# Mutating a nanobody against a Nostocales TPR protein

The target is a tetratricopeptide TPR_1 repeat-containing protein from Nostocales.

Target sequence: MGDDQAAIADYNQALKINPNSDLAYKNRGVARSALGDKQGAIADYNQALKINPNDAEAYGNRGNARFALGDKQGAIADWKKAADLFREQGKTRLYQKALDLIRDLETSSLK

Starting nanobody, numbered sequentially along the chain: QVQLQESGGGLVQAGGSLRLSCAASGRTSSTPYMGWFRKAPGKEREFVAAISLRSGSTYYADSVKGRFAFSRDNAKNTVYLQMNSLKPEDTAVYYCVAEKTLSLGDLSFSEYYYWGQGTQVTVSS

This is the structural model for those sequences.
Amino acid sequence: MGDDQAAIADYNQALKINPNSDLAYKNRGVARSALGDKQGAIADYNQALKINPNDAEAYGNRGNARFALGDKQGAIADWKKAADLFREQGKTRLYQKALDLIRDLETSSLK
Amino acid sequence: QVQLQESGGGLVQAGGSLRLSCAASGRTSSTPYMGWFRKAPGKEREFVAAISLRSGSTYYADSVKGRFAFSRDNAKNTVYLQMNSLKPEDTAVYYCVAEKTLSLGDLSFSEYYYWGQGTQVTVSS
């Protein structure tokens, strides 16, 4: 928990220096999500995607945050976009993980 | 915080088998994936295997596929790596990892994972 707070402070400083860093937004979003701030994480992922709309990780992690907030439709949409991008990028493990998340959510919804 | 405790390492002759265990303790409710990385002397840390704690789906590095089997027990807080047909190049410190939160990110970022202390596996010819 303290390490995640320190990471957020570091990314806040990085963003003061370079407010157009998609990586800093994405990584701050990850730290916020780990602390339970899913709304703040989504806001950071949105900024990262505004700067770099081909960031498969940002879509995937935004999907995760949306799922945690109960937005199942938004989560599935983001995971599908992430899966498409991971496949295009040859990132087979992350592609498979995104597909597993979609399948697991759709299976639990049928039940 | 999650704490990870590896066990099952040791010295084994080539062609032999070992079974690694990793027990997770602490707050694990948001940890959907666990995995194994290894670090050999003079080499970069490399991915070995991962398992989804929700679905049971497993993933393997090409170098170990067909020889290693990742599994979990009914408690869901302990996972195993069965290592068969061991080769000298499998010699490494093996680290258990667990996701801090559900992540679709690069496994090299430490902010995504809790890491164990490691267990030595030595495969002699």

All structures and outcomes here come from computation, not from experiment.

## Candidate 1: L102T

In the starting design, the first parent, L102 of the binder's CDR3 packs against target N64 and L101 and makes a backbone hydrogen bond to N64. L102T is predicted to destabilize the complex, so the parent stays.

The variant has no reliable modeled pose, leaving its contacts unknown. Threonine is shorter and more polar than leucine, and probably covers target L101 less well.

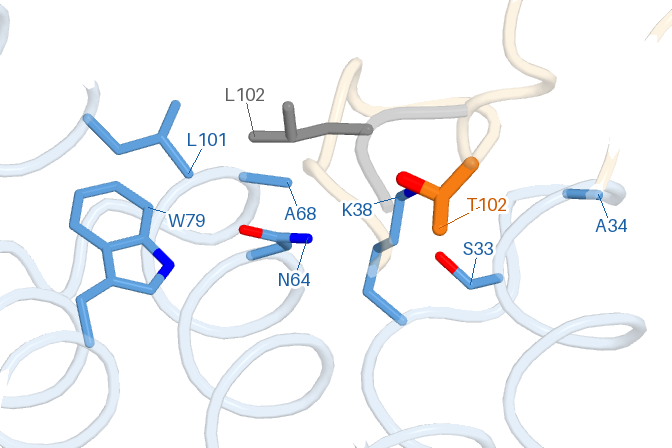
L102T overlaid on the parent's pose, with the old side chain gray, the new one orange and target residues, including N64, W79 and L101, blue. These views use one predicted model apiece and draw its polar contacts as dashes; the text goes by what most predictions agree on, which may be fewer bonds.

## Candidate 2: T101V and Y112F

Each of these CDR3 mutations removes a hydroxyl group. Binder T101 rests on target A34 and hydrogen-bonds to K38, while binder Y112 lies against target V30. This candidate is predicted to bind more weakly than the parent and is set aside.

Its position on the target is uncertain. Valine cannot keep a side-chain hydrogen bond to K38, which may contribute, but the two mutations cannot be judged separately.

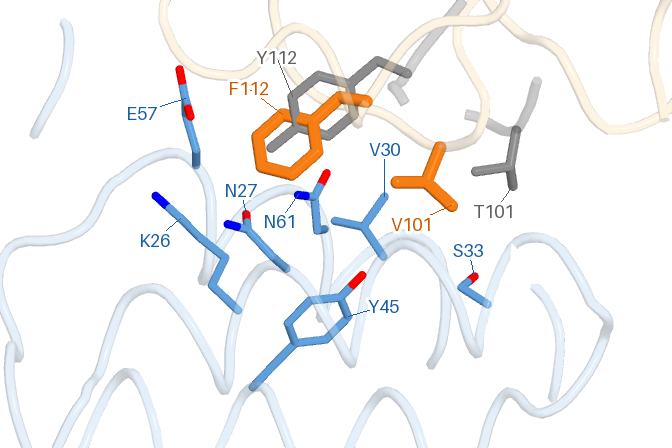
The Y112F and T101V candidate, with target residues including N27, V30 and S33.

## Candidate 3: D106N

D106 in CDR3 makes a backbone hydrogen bond to target E57, which puts two negative charges close together. With D106N, the predicted grip on the target loosens, and the aspartate stays.

Removing a charge might be expected to ease repulsion, yet no dependable complex emerges. The parent's contacts do not explain this result.

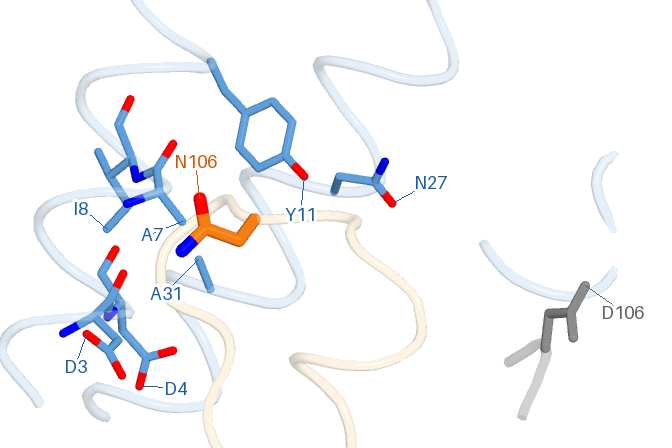
D106N overlaid on the parent's pose, with target residues including D4, Y11 and N27.

## Candidate 4: S55P and E99Q

S55 in CDR2 only grazes target D100, whereas E99 in CDR3 forms a salt bridge with target K97. Computationally, the binder carrying S55P and E99Q binds less favorably than the parent, and neither mutation is kept.

The new contacts cannot be assigned with confidence. Glutamine lacks the charge for the salt bridge, and proline restricts the backbone of CDR2, so either or both could be responsible.

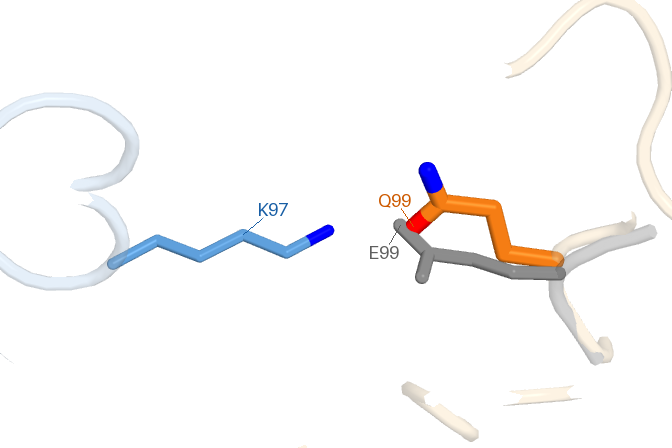
E99Q overlaid on the parent's pose, with target K97.

## Candidate 5: Y33K

Y33 in CDR1 packs against target K97. Modeling suggests that the binder loses affinity with Y33K, so the parent is unchanged.

The variant settles into no clear pose. A plausible reason is that lysine removes a flat aromatic surface and brings a positive charge next to the target's own lysine.

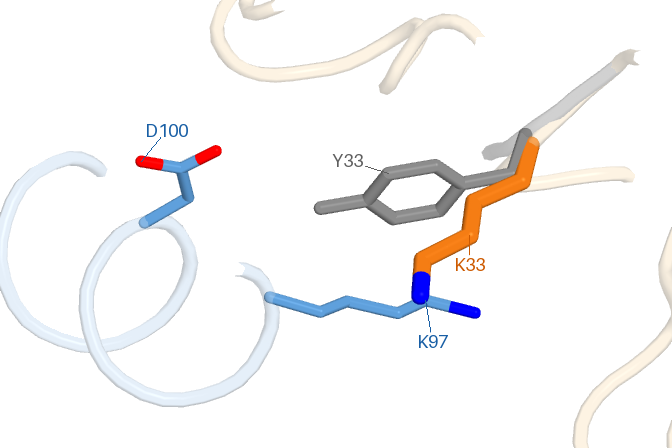
Y33K overlaid on the parent's pose, with target K97 and D100.

## Candidate 6: Y112L

This mutation replaces the CDR3 tyrosine that lies against target V30 with leucine. The predicted verdict on Y112L is a loss, and the tyrosine stays.

The model cannot place this binder reliably. Leucine is ordinarily a good partner for valine, so hydrophobicity alone seems insufficient here, and the tyrosine's reach, ring or hydroxyl may matter.

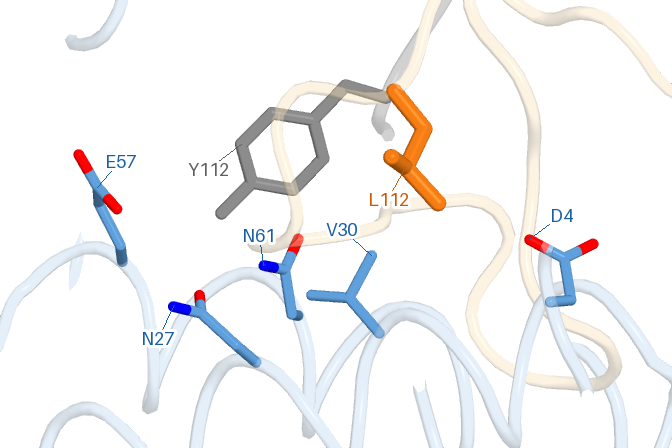
Y112L overlaid on the parent's pose, with target residues including D4, N27 and V30.

## Candidate 7: S57D and Y59R

In CDR2, S57 and Y59 both hydrogen-bond to target D100, and Y59 also packs against target Q96 and D100. Together, S57D and Y59R are predicted to destabilize the complex, and both are dropped.

There is no trustworthy pose to inspect. Aspartate at 57 may repel D100, and a flexible arginine may not reproduce the tyrosine's packing, but their separate effects are unknown.

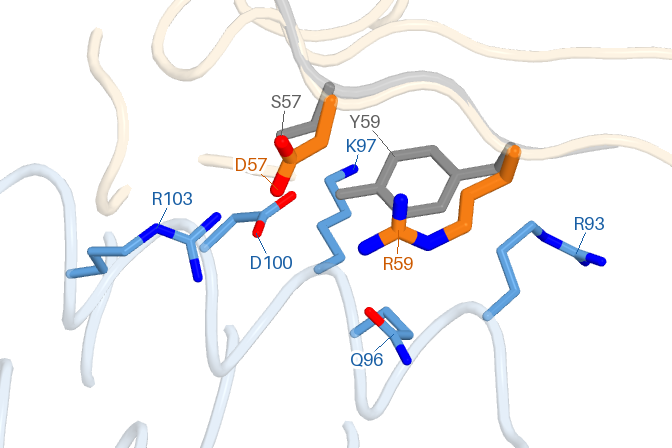
Y59R and S57D overlaid on the parent's pose, with target residues including Q96, K97 and D100.

## Candidate 8: Y33D

Y33D puts a negative charge in place of the CDR1 ring that rests on target K97. The computed binding is weaker than the parent's, so Y33 remains.

Although aspartate could in principle pair with lysine, no convincing binding mode appears. Since both charges fare worse at this position, the simplest inference is that the tyrosine's packing matters more than charge.

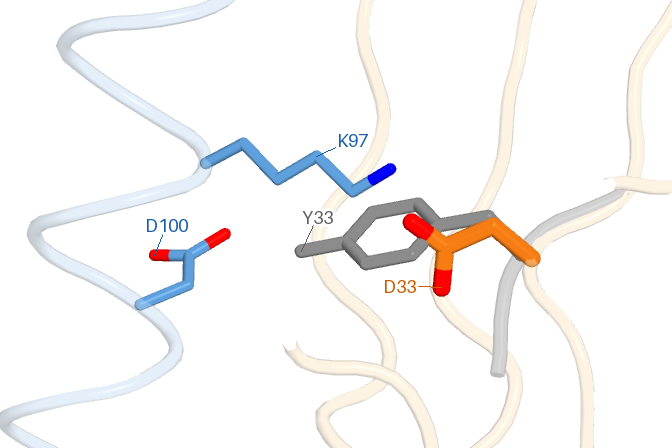
Y33D overlaid on the parent's pose, with target K97 and D100.

## Candidate 9: G105S

G105 in CDR3 makes only glancing contact with target E57 and L94. The predicted grip of the G105S variant tightens greatly, and it becomes the parent.

S105 hydrogen-bonds to target N61 and makes a backbone hydrogen bond to target R93. In the binder's framework, F37 now packs against R93, and Y60 gains a backbone hydrogen bond to target Q96. Meanwhile, binder Y59 loses its hydrogen bond to D100, and binder T101 its packing on A34. Serine adds a small polar group and is less flexible than glycine, so it probably anchors the loop and helps seat the framework.

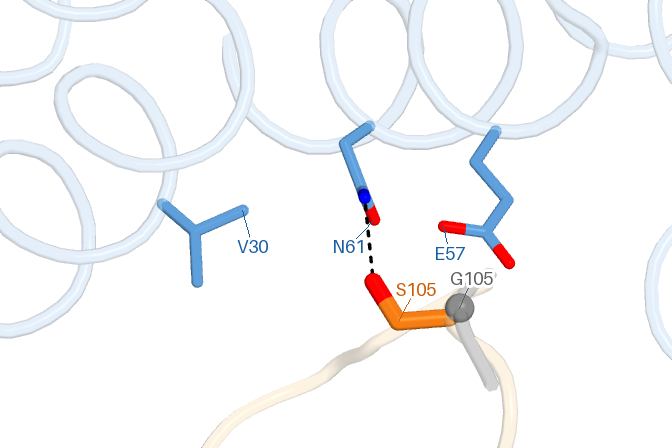
G105S, with target V30, E57 and N61.

## Candidate 10: S103L and E111G

Both positions lie in CDR3. S103 makes a backbone hydrogen bond to target K97, while E111 has no steady target contact in this parent. Computationally, the binder carrying S103L and E111G binds more favorably than the parent, and both mutations are carried forward.

L103 keeps the backbone bond and adds packing against target V30, while G111 makes no lasting contact. Binder Y33, T101 and F109 gain packing on target D100, A34 and V30, respectively, and binder D106 loses a salt bridge with target K91. Covering the hydrophobic V30 with leucine is a likely source of the gain, but E111G may also contribute by changing the loop's shape.

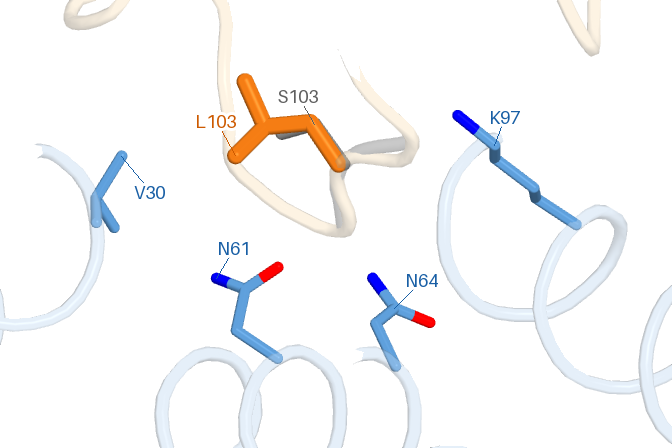
S103L, with target V30, N61, N64 and K97.

## Candidate 11: Y59A

In the current parent, Y59 of CDR2 lies across target Q96, K97 and D100. Modeling suggests that the binder loses a great deal of affinity with Y59A, which is discarded.

A59 merely brushes Q96. Binder S55 gains a hydrogen bond to D100, but binder F37 no longer packs against target R93. A methyl group is probably too small to cover this stretch of helix.

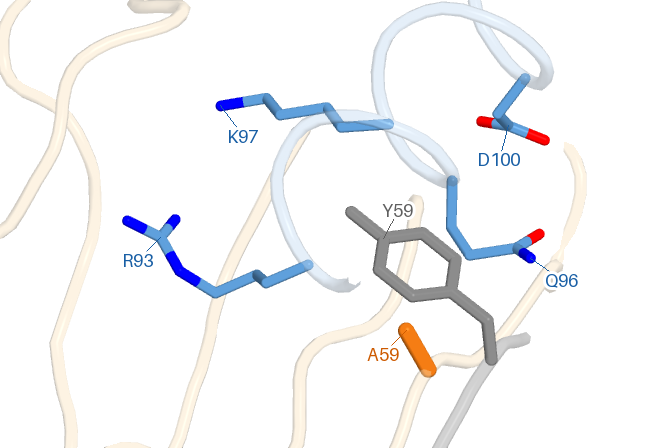
Y59A, with target R93, Q96, K97 and D100.

## Candidate 12: Y59H

Here a smaller, more polar ring replaces the tyrosine that spans target Q96, K97 and D100. The predicted verdict on Y59H is a large loss, and the parent stays.

H59 still packs against Q96 and D100 and even hydrogen-bonds to D100, but it no longer packs on K97. Alanine also lacks that contact, suggesting that the full span of the tyrosine is worth more than an added hydrogen bond.

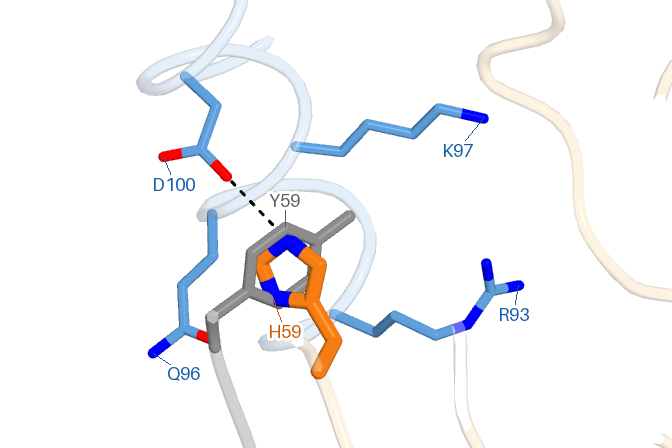
Y59H, with target R93, Q96, K97 and D100.

## Candidate 13: L102P and D106T

In CDR3, L102 packs against target N64 and L101 and makes a backbone hydrogen bond to N64, while D106 makes one to target E57. L102P with D106T is predicted to destabilize the complex severely, and neither is kept.

The binder's placement becomes uncertain. Proline has no backbone NH to donate and could distort the loop as well as forfeit the leucine's packing. However, earlier single mutations at both positions also fare worse, so the blame cannot be assigned to one.

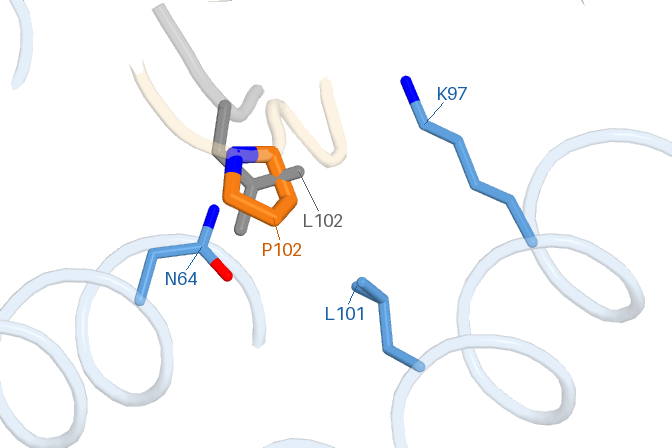
L102P, with target N64, K97 and L101.

## Candidate 14: L104M

L104 in CDR3 sits among target G60, F86, K97, A98 and L101 and makes a backbone hydrogen bond to N61. The L104M binder is predicted to bind about as strongly as the parent, so leucine is retained.

M104 preserves these contacts except the one with F86. Methionine is similar in size and also hydrophobic, which probably explains why this largely nonpolar pocket accepts it.

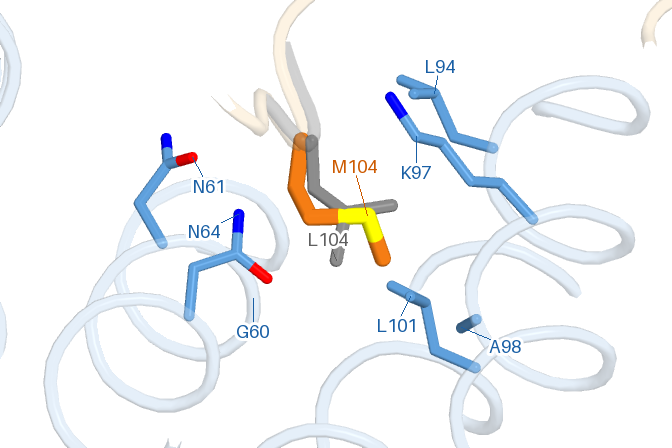
L104M, with target residues including G60, N61, K97, A98 and L101.

## Candidate 15: T31I

T31 in CDR1 has no persistent contact with the target. With T31I, the modeled grip tightens, and this candidate becomes the parent.

I31 has no persistent contact either, so the contacts do not explain the gain. An indirect effect on the conformation of CDR1 is possible.

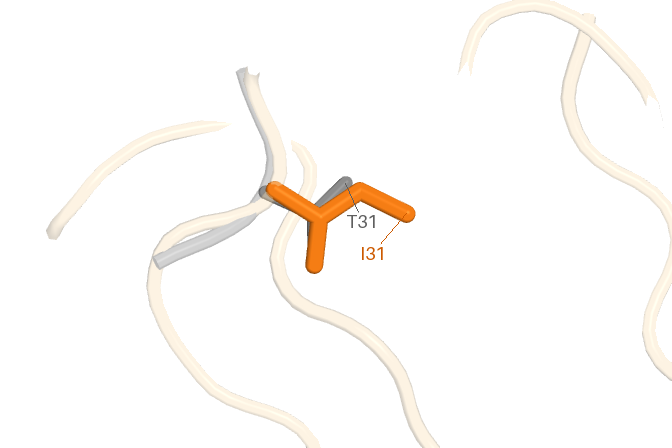
T31I, with no target residue close enough to be drawn.

## Candidate 16: Y59T and L107E

Y59 in CDR2 covers target Q96, K97 and D100, while L107 in CDR3 only skims target R93. Computationally, the binder carrying Y59T and L107E binds far less favorably than the parent, and both mutations are dropped.

T59 makes only faint contact with R93 and D100, and E107 hardly engages R93 despite its opposite charge. Binder Y33 loses its hydrogen bond to target D100 and its packing on D100 and L101, while binder Y112 gains packing on target A31. Losing the tyrosine is a likely cause, given the other results at position 59, though L107E is not tested alone.

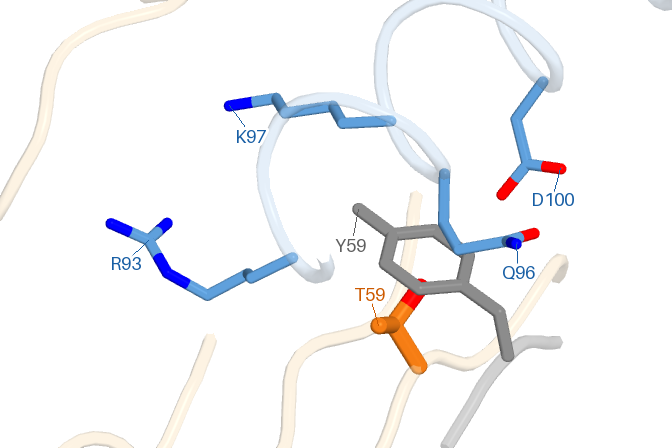
Y59T, with target R93, Q96, K97 and D100.

## The final design

The best design is candidate 15, which carries T31I, S103L, G105S and E111G. It is predicted to bind far better than the starting nanobody, and its interface is modeled with confidence.

Final sequence: QVQLQESGGGLVQAGGSLRLSCAASGRTSSIPYMGWFRKAPGKEREFVAAISLRSGSTYYADSVKGRFAFSRDNAKNTVYLQMNSLKPEDTAVYYCVAEKTLLLSDLSFSGYYYWGQGTQVTVSS

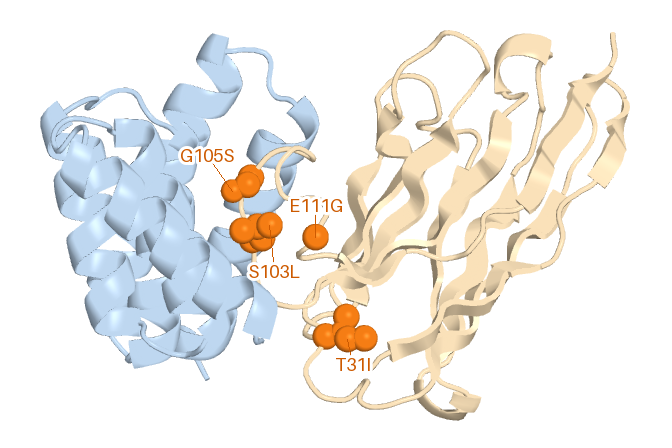
The whole final complex, with the target pale blue, the binder pale orange and the side chains that differ from the start as orange spheres.

## What this target wants from a binder

The predictions favor a CDR3 that lays hydrophobic side chains against the target's helices and secures them with backbone hydrogen bonds from positions 102 to 106. Leucine suits 102, against target N64 and L101, and leucine or methionine suits the pocket at 104. Serine at 105, bonded to target N61, gives the largest predicted gain. Leucine at 103, favored in combination with glycine at 111, joins binder F109 and Y112 around target V30.

Around target K97 and D100, the predictions favor tyrosines at binder positions 33 and 59. The final model also pairs binder E99 with K97, S57 with D100 and R54 with target D104, and sets framework F37 and F47 against target R93, although none of these binder residues is tested alone. Isoleucine is favored at 31 for reasons that remain unclear.

The predictions argue against lysine or aspartate at 33, smaller side chains at 59, threonine at 102, asparagine at 106 and leucine at 112. Overall, they favor preserving the large side chains that already pack against the target and building on small residues that have room to add a contact.